# Shaping a minibinder for a RimJ/RimL acetyltransferase

Consider a glycine set in a strand between an isoleucine and a tyrosine. With no side chain, it leaves room beside its backbone, and it is the most distinctive residue of our site. The target is a RimJ/RimL family protein N-acetyltransferase from Paraliobacillus ryukyuensis.

Target sequence: MKLTGDQLKVTQLTEKHVRLLLRHRLDFFREFNIPYEKSWPSNAISIALPLYYDQLLKKEQSNLFGPCMIQLLLTNQIIGEFNLKQIDHCIEIGYHIFPRHRNNGYATEALKLVCKYIDQIKEIDLIRAYCYKNNKISLHILKKIGFQIKIIEDVITLERGKEA

Starting binder, a minibinder of 75 residues: MSEKEKFIENIRKQLEKLSPNERKRFEKILDELASKNLTLDELKEAVYDSFWREINARNFSDEEEEEEEEELEEQ

Structure prediction before any mutation:
Amino acid sequence: MKLTGDQLKVTQLTEKHVRLLLRHRLDFFREFNIPYEKSWPSNAISIALPLYYDQLLKKEQSNLFGPCMIQLLLTNQIIGEFNLKQIDHCIEIGYHIFPRHRNNGYATEALKLVCKYIDQIKEIDLIRAYCYKNNKISLHILKKIGFQIKIIEDVITLERGKEA
Amino acid sequence: MSEKEKFIENIRKQLEKLSPNERKRFEKILDELASKNLTLDELKEAVYDSFWREINARNFSDEEEEEEEEELEEQ
Repeated sequence: MKLTGDQLKVTQLTEKHVRLLLRHRLDFFREFNIPYEKSWPSNAISIALPLYYDQLLKKEQSNLFGPCMIQLLLTNQIIGEFNLKQIDHCIEIGYHIFPRHRNNGYATEALKLVCKYIDQIKEIDLIRAYCYKNNKISLHILKKIGFQIKIIEDVITLERGKEA
Repeated sequence: MSEKEKFIENIRKQLEKLSPNERKRFEKILDELASKNLTLDELKEAVYDSFWREINARNFSDEEEEEEEEELEEQ
């Protein structure tokens, strides 16, 4: 998966990406001509990368979804993360824009790109997101993109049906 | 040490890189899954699924999460 918008691109990590990240992280930036980014991958993503790599090597699913990097088109700078996980006919999503890149509309653009892509996948009926109750910015963005609140606890569950 | 036990211990070590609150959430998930009678492959899949769900919830809260951490440190 590689999605291109007006200002950014969302690229799912390939086997080669993950192999380099796991072996020699600095070689990843050099090999792919990506400016060094200390904040990426986040510690939480880094823990999950070996598990994602195992899934990639097994090739047990034809449409494996996984972690993505969000990059600026002009500079190739990694500015955040986008994550996709398929569960049955649902794709669960999450995103993270690094603090110094926030308030530029990047989260909204990335969400629109990914949701538009998912809308074209016939075996997927639902997009699900989870958001902490106190994250008013993300809740606002998700609602504007068409997500509806389904469960209200400390972690709010939002769902969006496919747009025809 | 079995391959399953090696996998669990390796994950526990990596969880030490997380903030205290994040580590508690991930450790609880790992402990619960480790207590089940799962094969190594089943355990890896279950950890993968559970960790990604937790990561996705955390990622949506990064701006609010930073404010939360400051408030906790001030207390």

Every structure and outcome here is a model prediction, and experiments might show something different. Each mutant is built on the best design so far, the current lead, and compared with it. Mutations are always in the binder.

## 1. D41N, R53W, E66L

How does this mutant compare with the current lead, our starting design, in affinity?

Result: It is predicted to fall far short. In binder helix 3, Arg53 had formed a salt bridge with target Glu92 and rested against Tyr130, while Asp41 and the loop residue Glu66 contributed little contact. Tryptophan cannot supply that charge, making R53W a suspect, but the mutant cannot be placed reliably on the target.

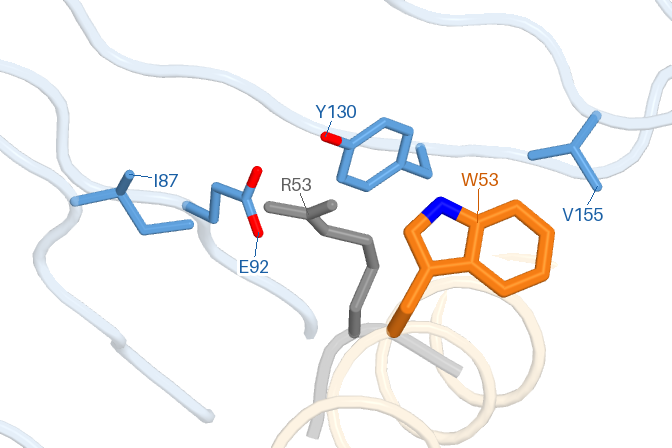
R53W near target Glu92 and Tyr130, with the old side chain gray, the new one orange and target residues blue. Each close-up shows one of several predicted models, with close polar atoms joined by dashes; the description keeps to bonds found in a majority of the models.

## 2. N59Q

Would N59Q disrupt binding?

Result: No, predicted binding looks undisturbed. Asn59, at the end of helix 3, lies against target Tyr95 and His96, and the longer glutamine keeps only Tyr95. The backbone hydrogen bond between binder Phe60 and target Tyr95 also goes, at no evident cost. The lead stays.

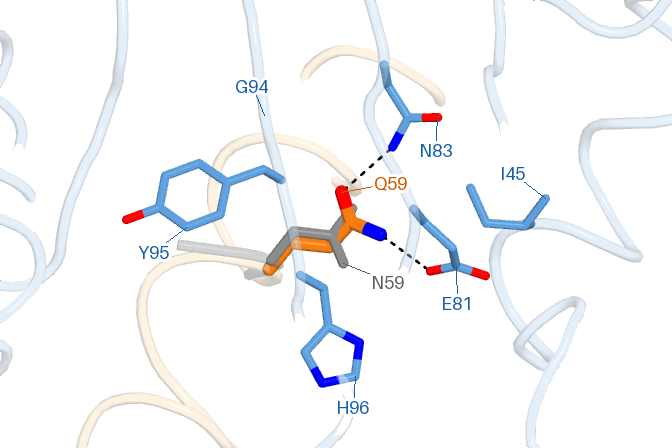
N59Q beside target Tyr95 and His96.

## 3. N59P, D62P, E64L

Does this mutant retain, exceed or fall short of the lead's binding?

Result: It is predicted to retain it. The binder repositions, giving up the contacts of Asn59 with target Tyr95 and His96, of Asp62 with Arg102, and of Glu64 with Asn135. The replacements make only faint contact or none, so this helix end and its loop seem tolerant. We keep the lead.

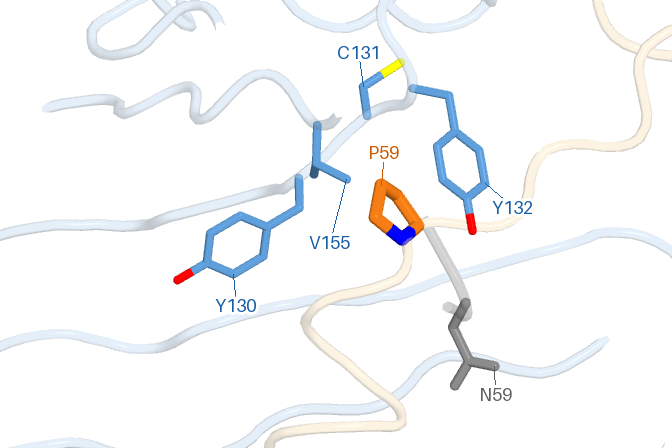
N59P near target Tyr130 and Tyr132, with the old binder overlaid on the new pose.

## 4. S19K

Weaker or stronger: the binder with S19K?

Result: Neither, by prediction. Position 19 lies in the loop after helix 1, where neither serine nor lysine holds on to the target. The binder moves and Phe60 again loses its backbone bond to target Tyr95. The lead stands.

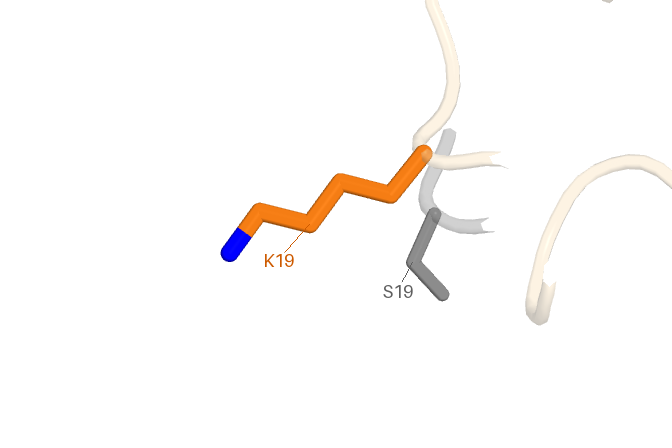
S19K, with no target residue near enough to draw.

## 5. D49P, E63N, E66Q

Does this trio leave binding unchanged?

Result: No, predicted binding goes down. Asp49 in helix 3 had paired with target Lys85, whereas the loop glutamates made glancing contact at most. Proline removes the charge and tends to break helices. Either could explain the loss, though no dependable bound structure is available to check.

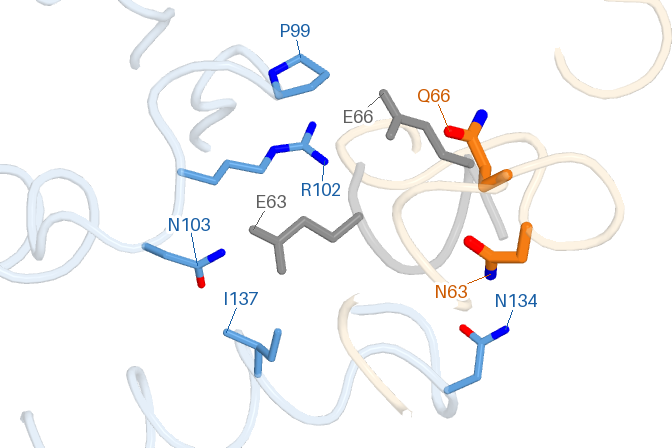
E63N and E66Q near target Arg102, Asn103 and Ile137, with the mutant overlaid on the earlier design's pose.

## 6. L18A, W52M, E64L

How does this combination compare with the lead?

Result: It is predicted to outperform it, and becomes the current lead. Leu18, just after helix 1, had covered target Asn43, Ala44 and Ile47; alanine only grazes Ile47. In helix 3, Trp52 had spanned target Ile45, Ala48, Pro67 and Asn83; methionine keeps Asn83. Leu64 in the loop trades target Asn135 for Tyr95 and Ser138, hydrogen bonding to the latter through its backbone.

Smaller side chains may let the binder settle differently, since it moves and its Phe26 reaches target Ala44. We cannot credit any one mutation.

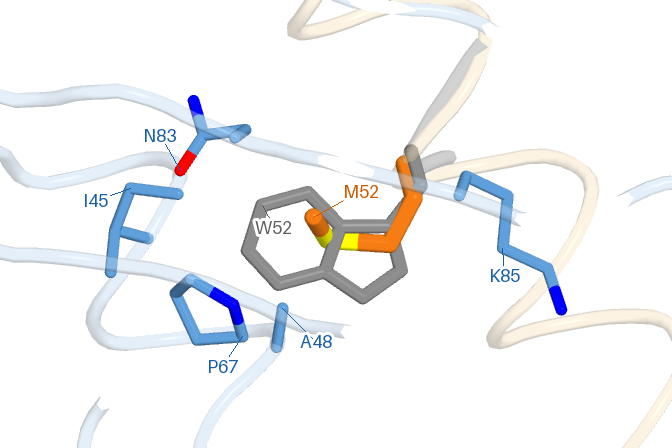
W52M among target Ile45, Ala48, Pro67 and Asn83.

## 7. N56M

Would N56M disrupt binding?

Result: No, binding is expected to hold. Asn56 in helix 3 lies over target Ile93 and Gly94, the glycine we began with. Methionine keeps these and adds Asn83, Lys85 and Glu92 as the binder shifts. More contact need not mean more affinity, and the lead stays.

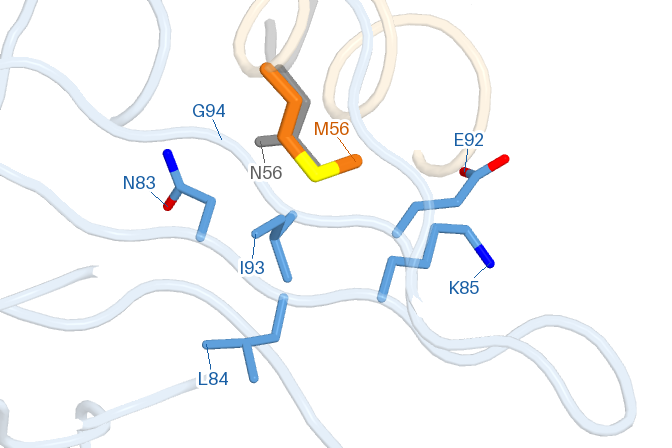
N56M beside target Asn83, Lys85, Glu92, Ile93 and Gly94.

## 8. N59Q

On this lead, does N59Q retain, exceed or fall short of existing binding?

Result: It retains it, in the model. Glutamine leaves target Tyr95 and His96 and merely brushes Ala44, while binder Leu64 picks up Asn135. Again the asparagine's contacts appear dispensable. The mutation is not adopted.

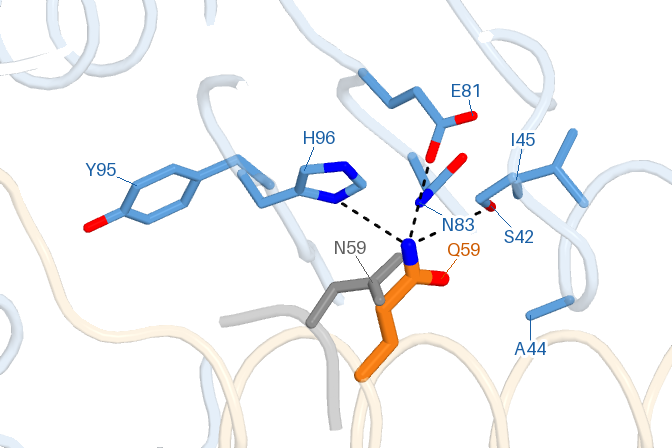
N59Q near target Ala44, Tyr95 and His96.

## 9. R53G, F60D, D62P

Weaker or stronger with these three?

Result: Weaker, by prediction. Glycine at 53 forfeits the salt bridge to target Glu92. Phe60, in the loop after helix 3, had nestled among target Gly94, Tyr95, Leu111, Ala129, Tyr130, Cys131 and Leu142; aspartate instead lies by Tyr95, His96 and Ile97. Position 62 stays marginal. Both the lost charge pair and an acid replacing a ring in nonpolar surroundings are plausible costs.

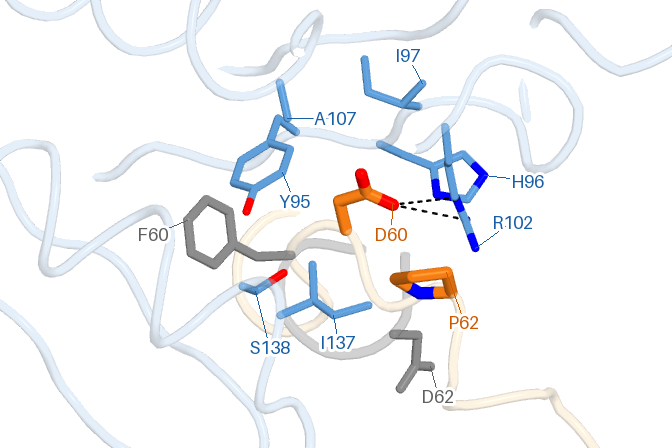
F60D and D62P near target Tyr95, His96, Ile97 and Arg102.

## 10. K44L

Does K44L leave binding unchanged?

Result: No, computed binding goes down. Lys44 in helix 3 forms a salt bridge with target Asp54, while leucine only skims Leu51. The binder shifts and gains contacts elsewhere, without making up the loss. Because this mutation stands alone, it is good evidence that the charge pair matters.

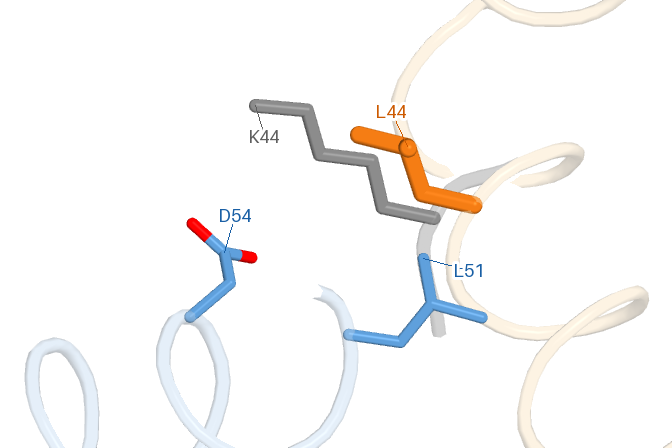
K44L beside target Leu51 and Asp54.

## 11. Y48D, N56Y, E70A

How does this mutant's affinity compare with the lead's?

Result: It is predicted to fall far below. Tyr48 in helix 3 had stretched across target Leu51, Tyr52, Gln55 and Lys85. Aspartate gains a salt bridge to Lys85 but abandons Tyr52 and Gln55, and binder Phe7 and Val47 slip off Leu51. Tyr56 leaves target Ile93 and reaches Asn83, Tyr95 and His96, while position 70 in helix 4 stays clear. Lost nonpolar cover, or the bulk at 56, may be responsible.

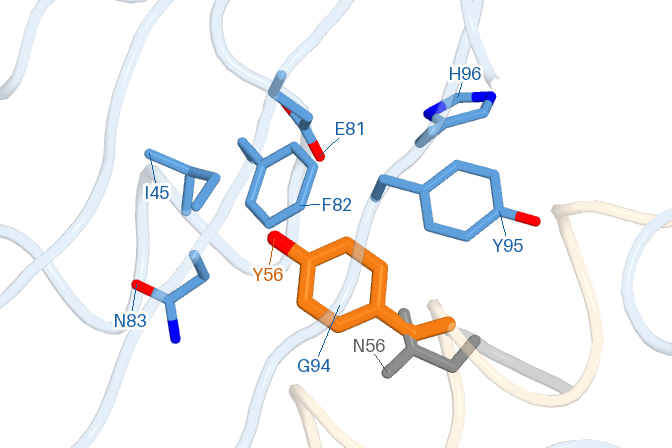
N56Y near target Asn83, Gly94, Tyr95 and His96, with the old binder overlaid on the new pose.

## 12. L64K, E65Q, E66I

Would these loop mutations disrupt binding?

Result: No, modelled binding looks much the same. Leu64's contacts with target Tyr95 and Ser138 vanish, as do the glutamates' light touches on Ile137, and none of the replacements engages the target. This makes E64L a less likely source of the gain in mutant 6. We keep the lead.

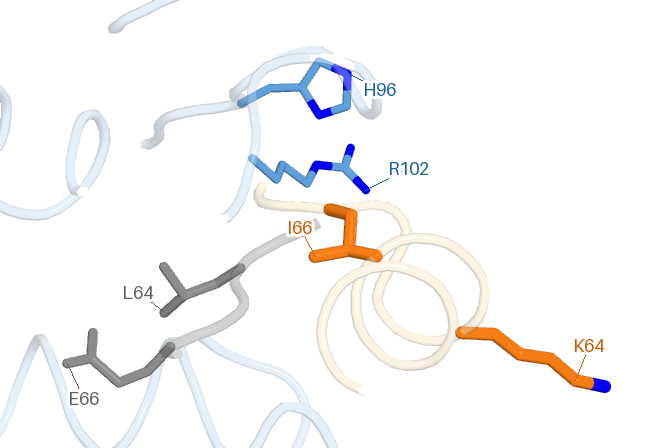
L64K and E66I near target His96 and Arg102, with the old binder overlaid on the new pose.

## 13. V47L

Does V47L retain, exceed or fall short of the lead's binding?

Result: It is predicted to exceed it, giving us a new lead. Curiously, leucine at this helix 3 position touches target Leu51 less than valine did, while binder Phe51 gains contact there. Leucine may help arrange its neighbors, and it generally suits helices better than valine, but the contacts alone do not settle the reason.

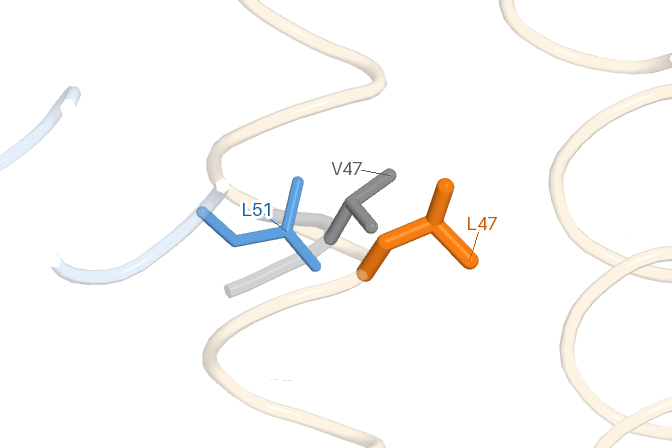
V47L beside target Leu51.

## 14. M52H, N56T, S61M

Weaker or stronger with this set?

Result: Predicted to be much weaker. His52 gives up methionine's contact with target Ile45, though it hydrogen bonds to the backbone of Leu84 and Lys85. Thr56 loses asparagine's hydrogen bond to target Asn83 and its contact with Gly94. Met61 in the loop finds target Tyr132. The new contacts apparently cannot offset the changes in helix 3.

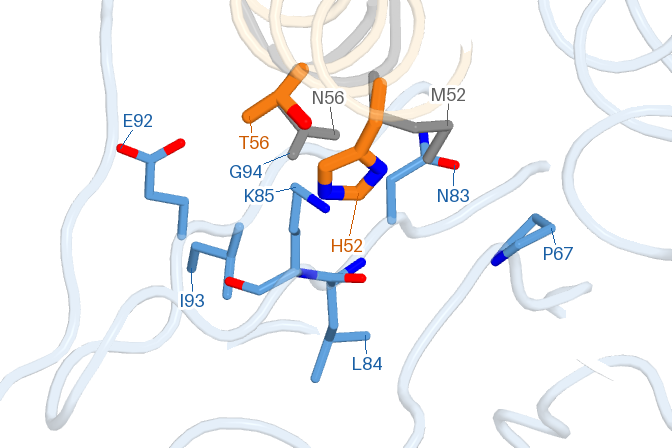
M52H and N56T near target Asn83, Leu84, Lys85, Ile93 and Gly94.

## 15. R58Y, N59Q, D62E

Do these mutations leave binding unchanged?

Result: No, predicted binding goes up, and this becomes the current lead. Near the end of helix 3, Tyr58 rests on target Val155, where arginine had only brushed Ala44 and Tyr132. Gln59 moves from target Tyr95 and His96 to Ala44, and the loop's Glu62 reaches Tyr132. As the binder repositions, its Leu47 meets target Leu51, Tyr48 hydrogen bonds to the backbone of Phe65, and Met52 meets Gly66. N59Q alone was neutral twice, so the other mutations, or the combination, probably account for the gain.

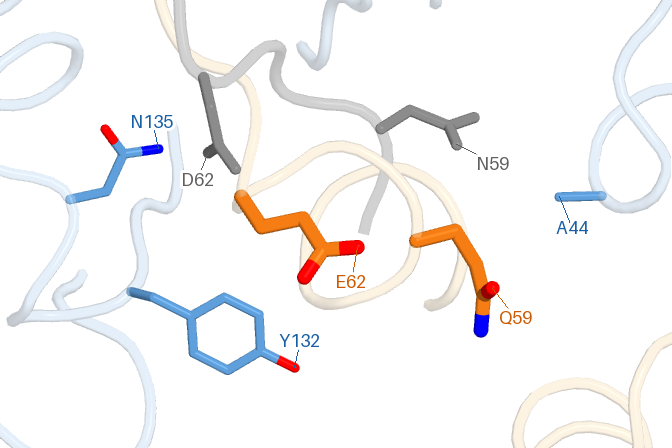
N59Q and D62E near target Ala44, Tyr132 and Asn135, with the old binder overlaid on the new pose.

## 16. Q14I, K17N, N56Q

How does this mutant compare with the lead?

Result: Its predicted affinity falls far short. In helix 1, Ile14 firms up contact with target Ile47 and Pro50, while Asn17 loses lysine's slight touch on Asn43. Asn56 had been hydrogen bonding to target Asn83 and the backbone of Glu92 and Gly94. Glutamine, one carbon longer, makes none of these bonds. That is a likely cost, although methionine was tolerated here on an earlier lead.

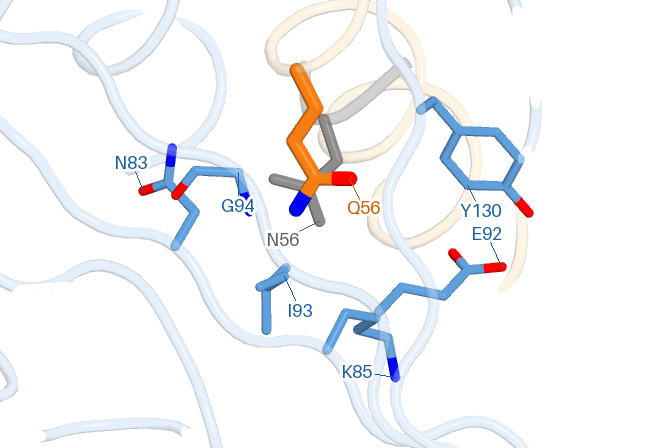
N56Q near target Asn83, Glu92, Ile93 and Gly94.

## 17. I55T, F60V, E66F

Would this trio disrupt binding?

Result: Yes, severely, according to the model. Thr55 in helix 3 keeps target Ala44 but loses isoleucine's contact with Ile45. Phe60 had by now settled against target Ile45, Glu81, Asn83, Gly94, Tyr95 and His96; valine keeps Gly94 and Tyr95 and turns toward Tyr130 and Cys131. Phe66 reaches target Arg102. Both smaller side chains uncover Ile45, which may explain the drop.

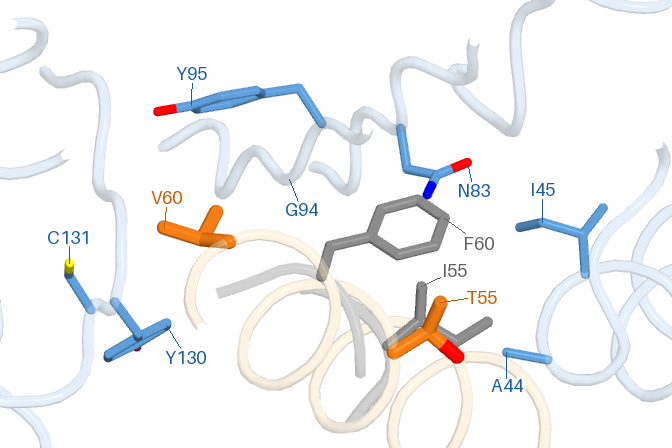
F60V and I55T near target Ala44, Ile45, Gly94, Tyr95 and Tyr130.

## 18. E22P, Y58F, E65Y

Does this mutant retain, exceed or fall short of the lead's binding?

Result: It is predicted to fall short. Pro22 in helix 2 sits closer against target Ala44 than glutamate did, Phe58 trades Val155 for Tyr132, and Tyr65 finds no partner. The binder shifts, and its Leu47 and Met52 lose target Leu51 and Gly66. Either the proline or the missing hydroxyl at 58 could be behind this.

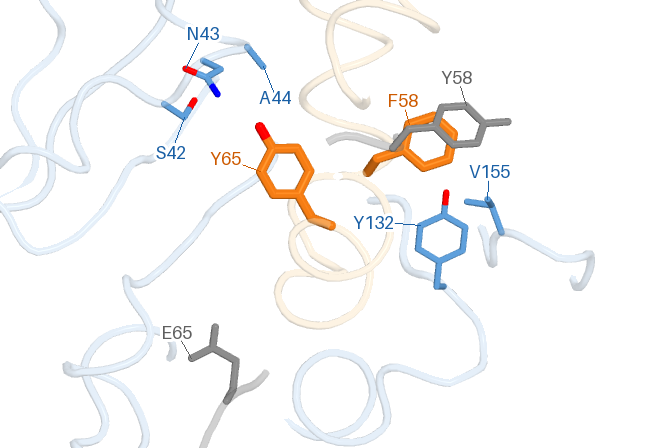
E65Y and Y58F near target Ala44, Tyr132 and Val155, with the old binder overlaid on the new pose.

## 19. L47I, F60N, E65W

Weaker or stronger with these mutations?

Result: Far weaker, by prediction. Ile47 still touches target Leu51, and Trp65 stays off the target. Asn60 replaces the ring's broad contact with hydrogen bonds to the backbone of target Ile93 and Tyr95. Every mutant lacking Phe60 has fared worse, which suggests the ring matters, though it was never changed alone.

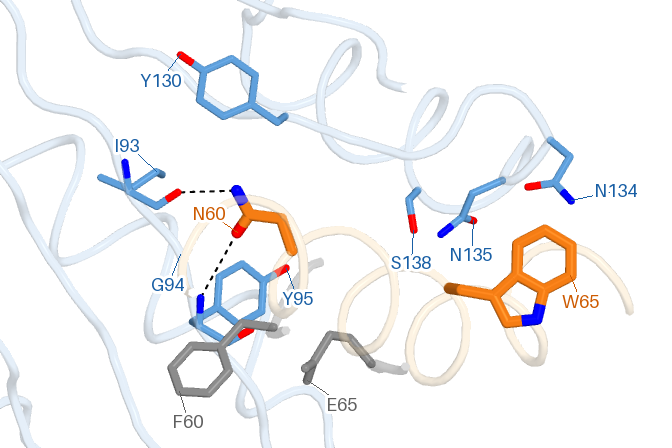
F60N and E65W near target Ile93, Gly94 and Tyr95, with the old binder overlaid on the new pose.

## What does this target want?

The best design is mutant 15, carrying L18A, V47L, W52M, R58Y, N59Q, D62E and E64L. It is predicted to bind far better than the start, with a confidently modelled interface.

Final binder: MSEKEKFIENIRKQLEKASPNERKRFEKILDELASKNLTLDELKEALYDSFMREINAYQFSEELEEEEEEELEEQ

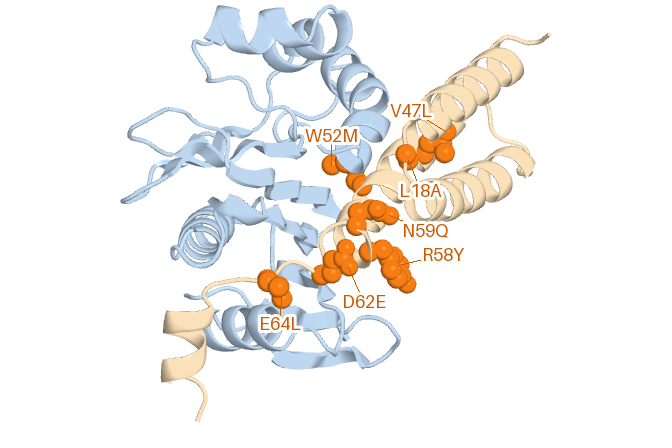
The final complex, with the target pale blue, the binder pale orange and side chains that differ from the start as orange spheres.

The predictions favor an interface carried by binder helix 3. Its charged residues complement the target's: Lys44 with Asp54, Asp49 with Lys85, and Arg53 with Glu92, though only Lys44 was tested alone. Nonpolar side chains cover the target's helical patch, with binder Phe7, Leu47, Tyr48 and Phe51 on Leu51, Phe26 on Ala44 and Ile47, and Ile55 on Ala44 and Ile45.

Along the target's strands, the predictions favor a flexible methionine at binder position 52, asparagine at 56 to bond with the backbone around Gly94, tyrosine at 58 against Val155, and phenylalanine at 60. These preferences rest largely on combined mutations. Binder positions 19, 59 and 64 to 66 appear more forgiving.

The predictions argue against removing the salt bridges, putting proline in the middle of helix 3, or trading the rings at 48 and 60 for small or polar side chains, even when a new hydrogen bond or charge pair comes in exchange.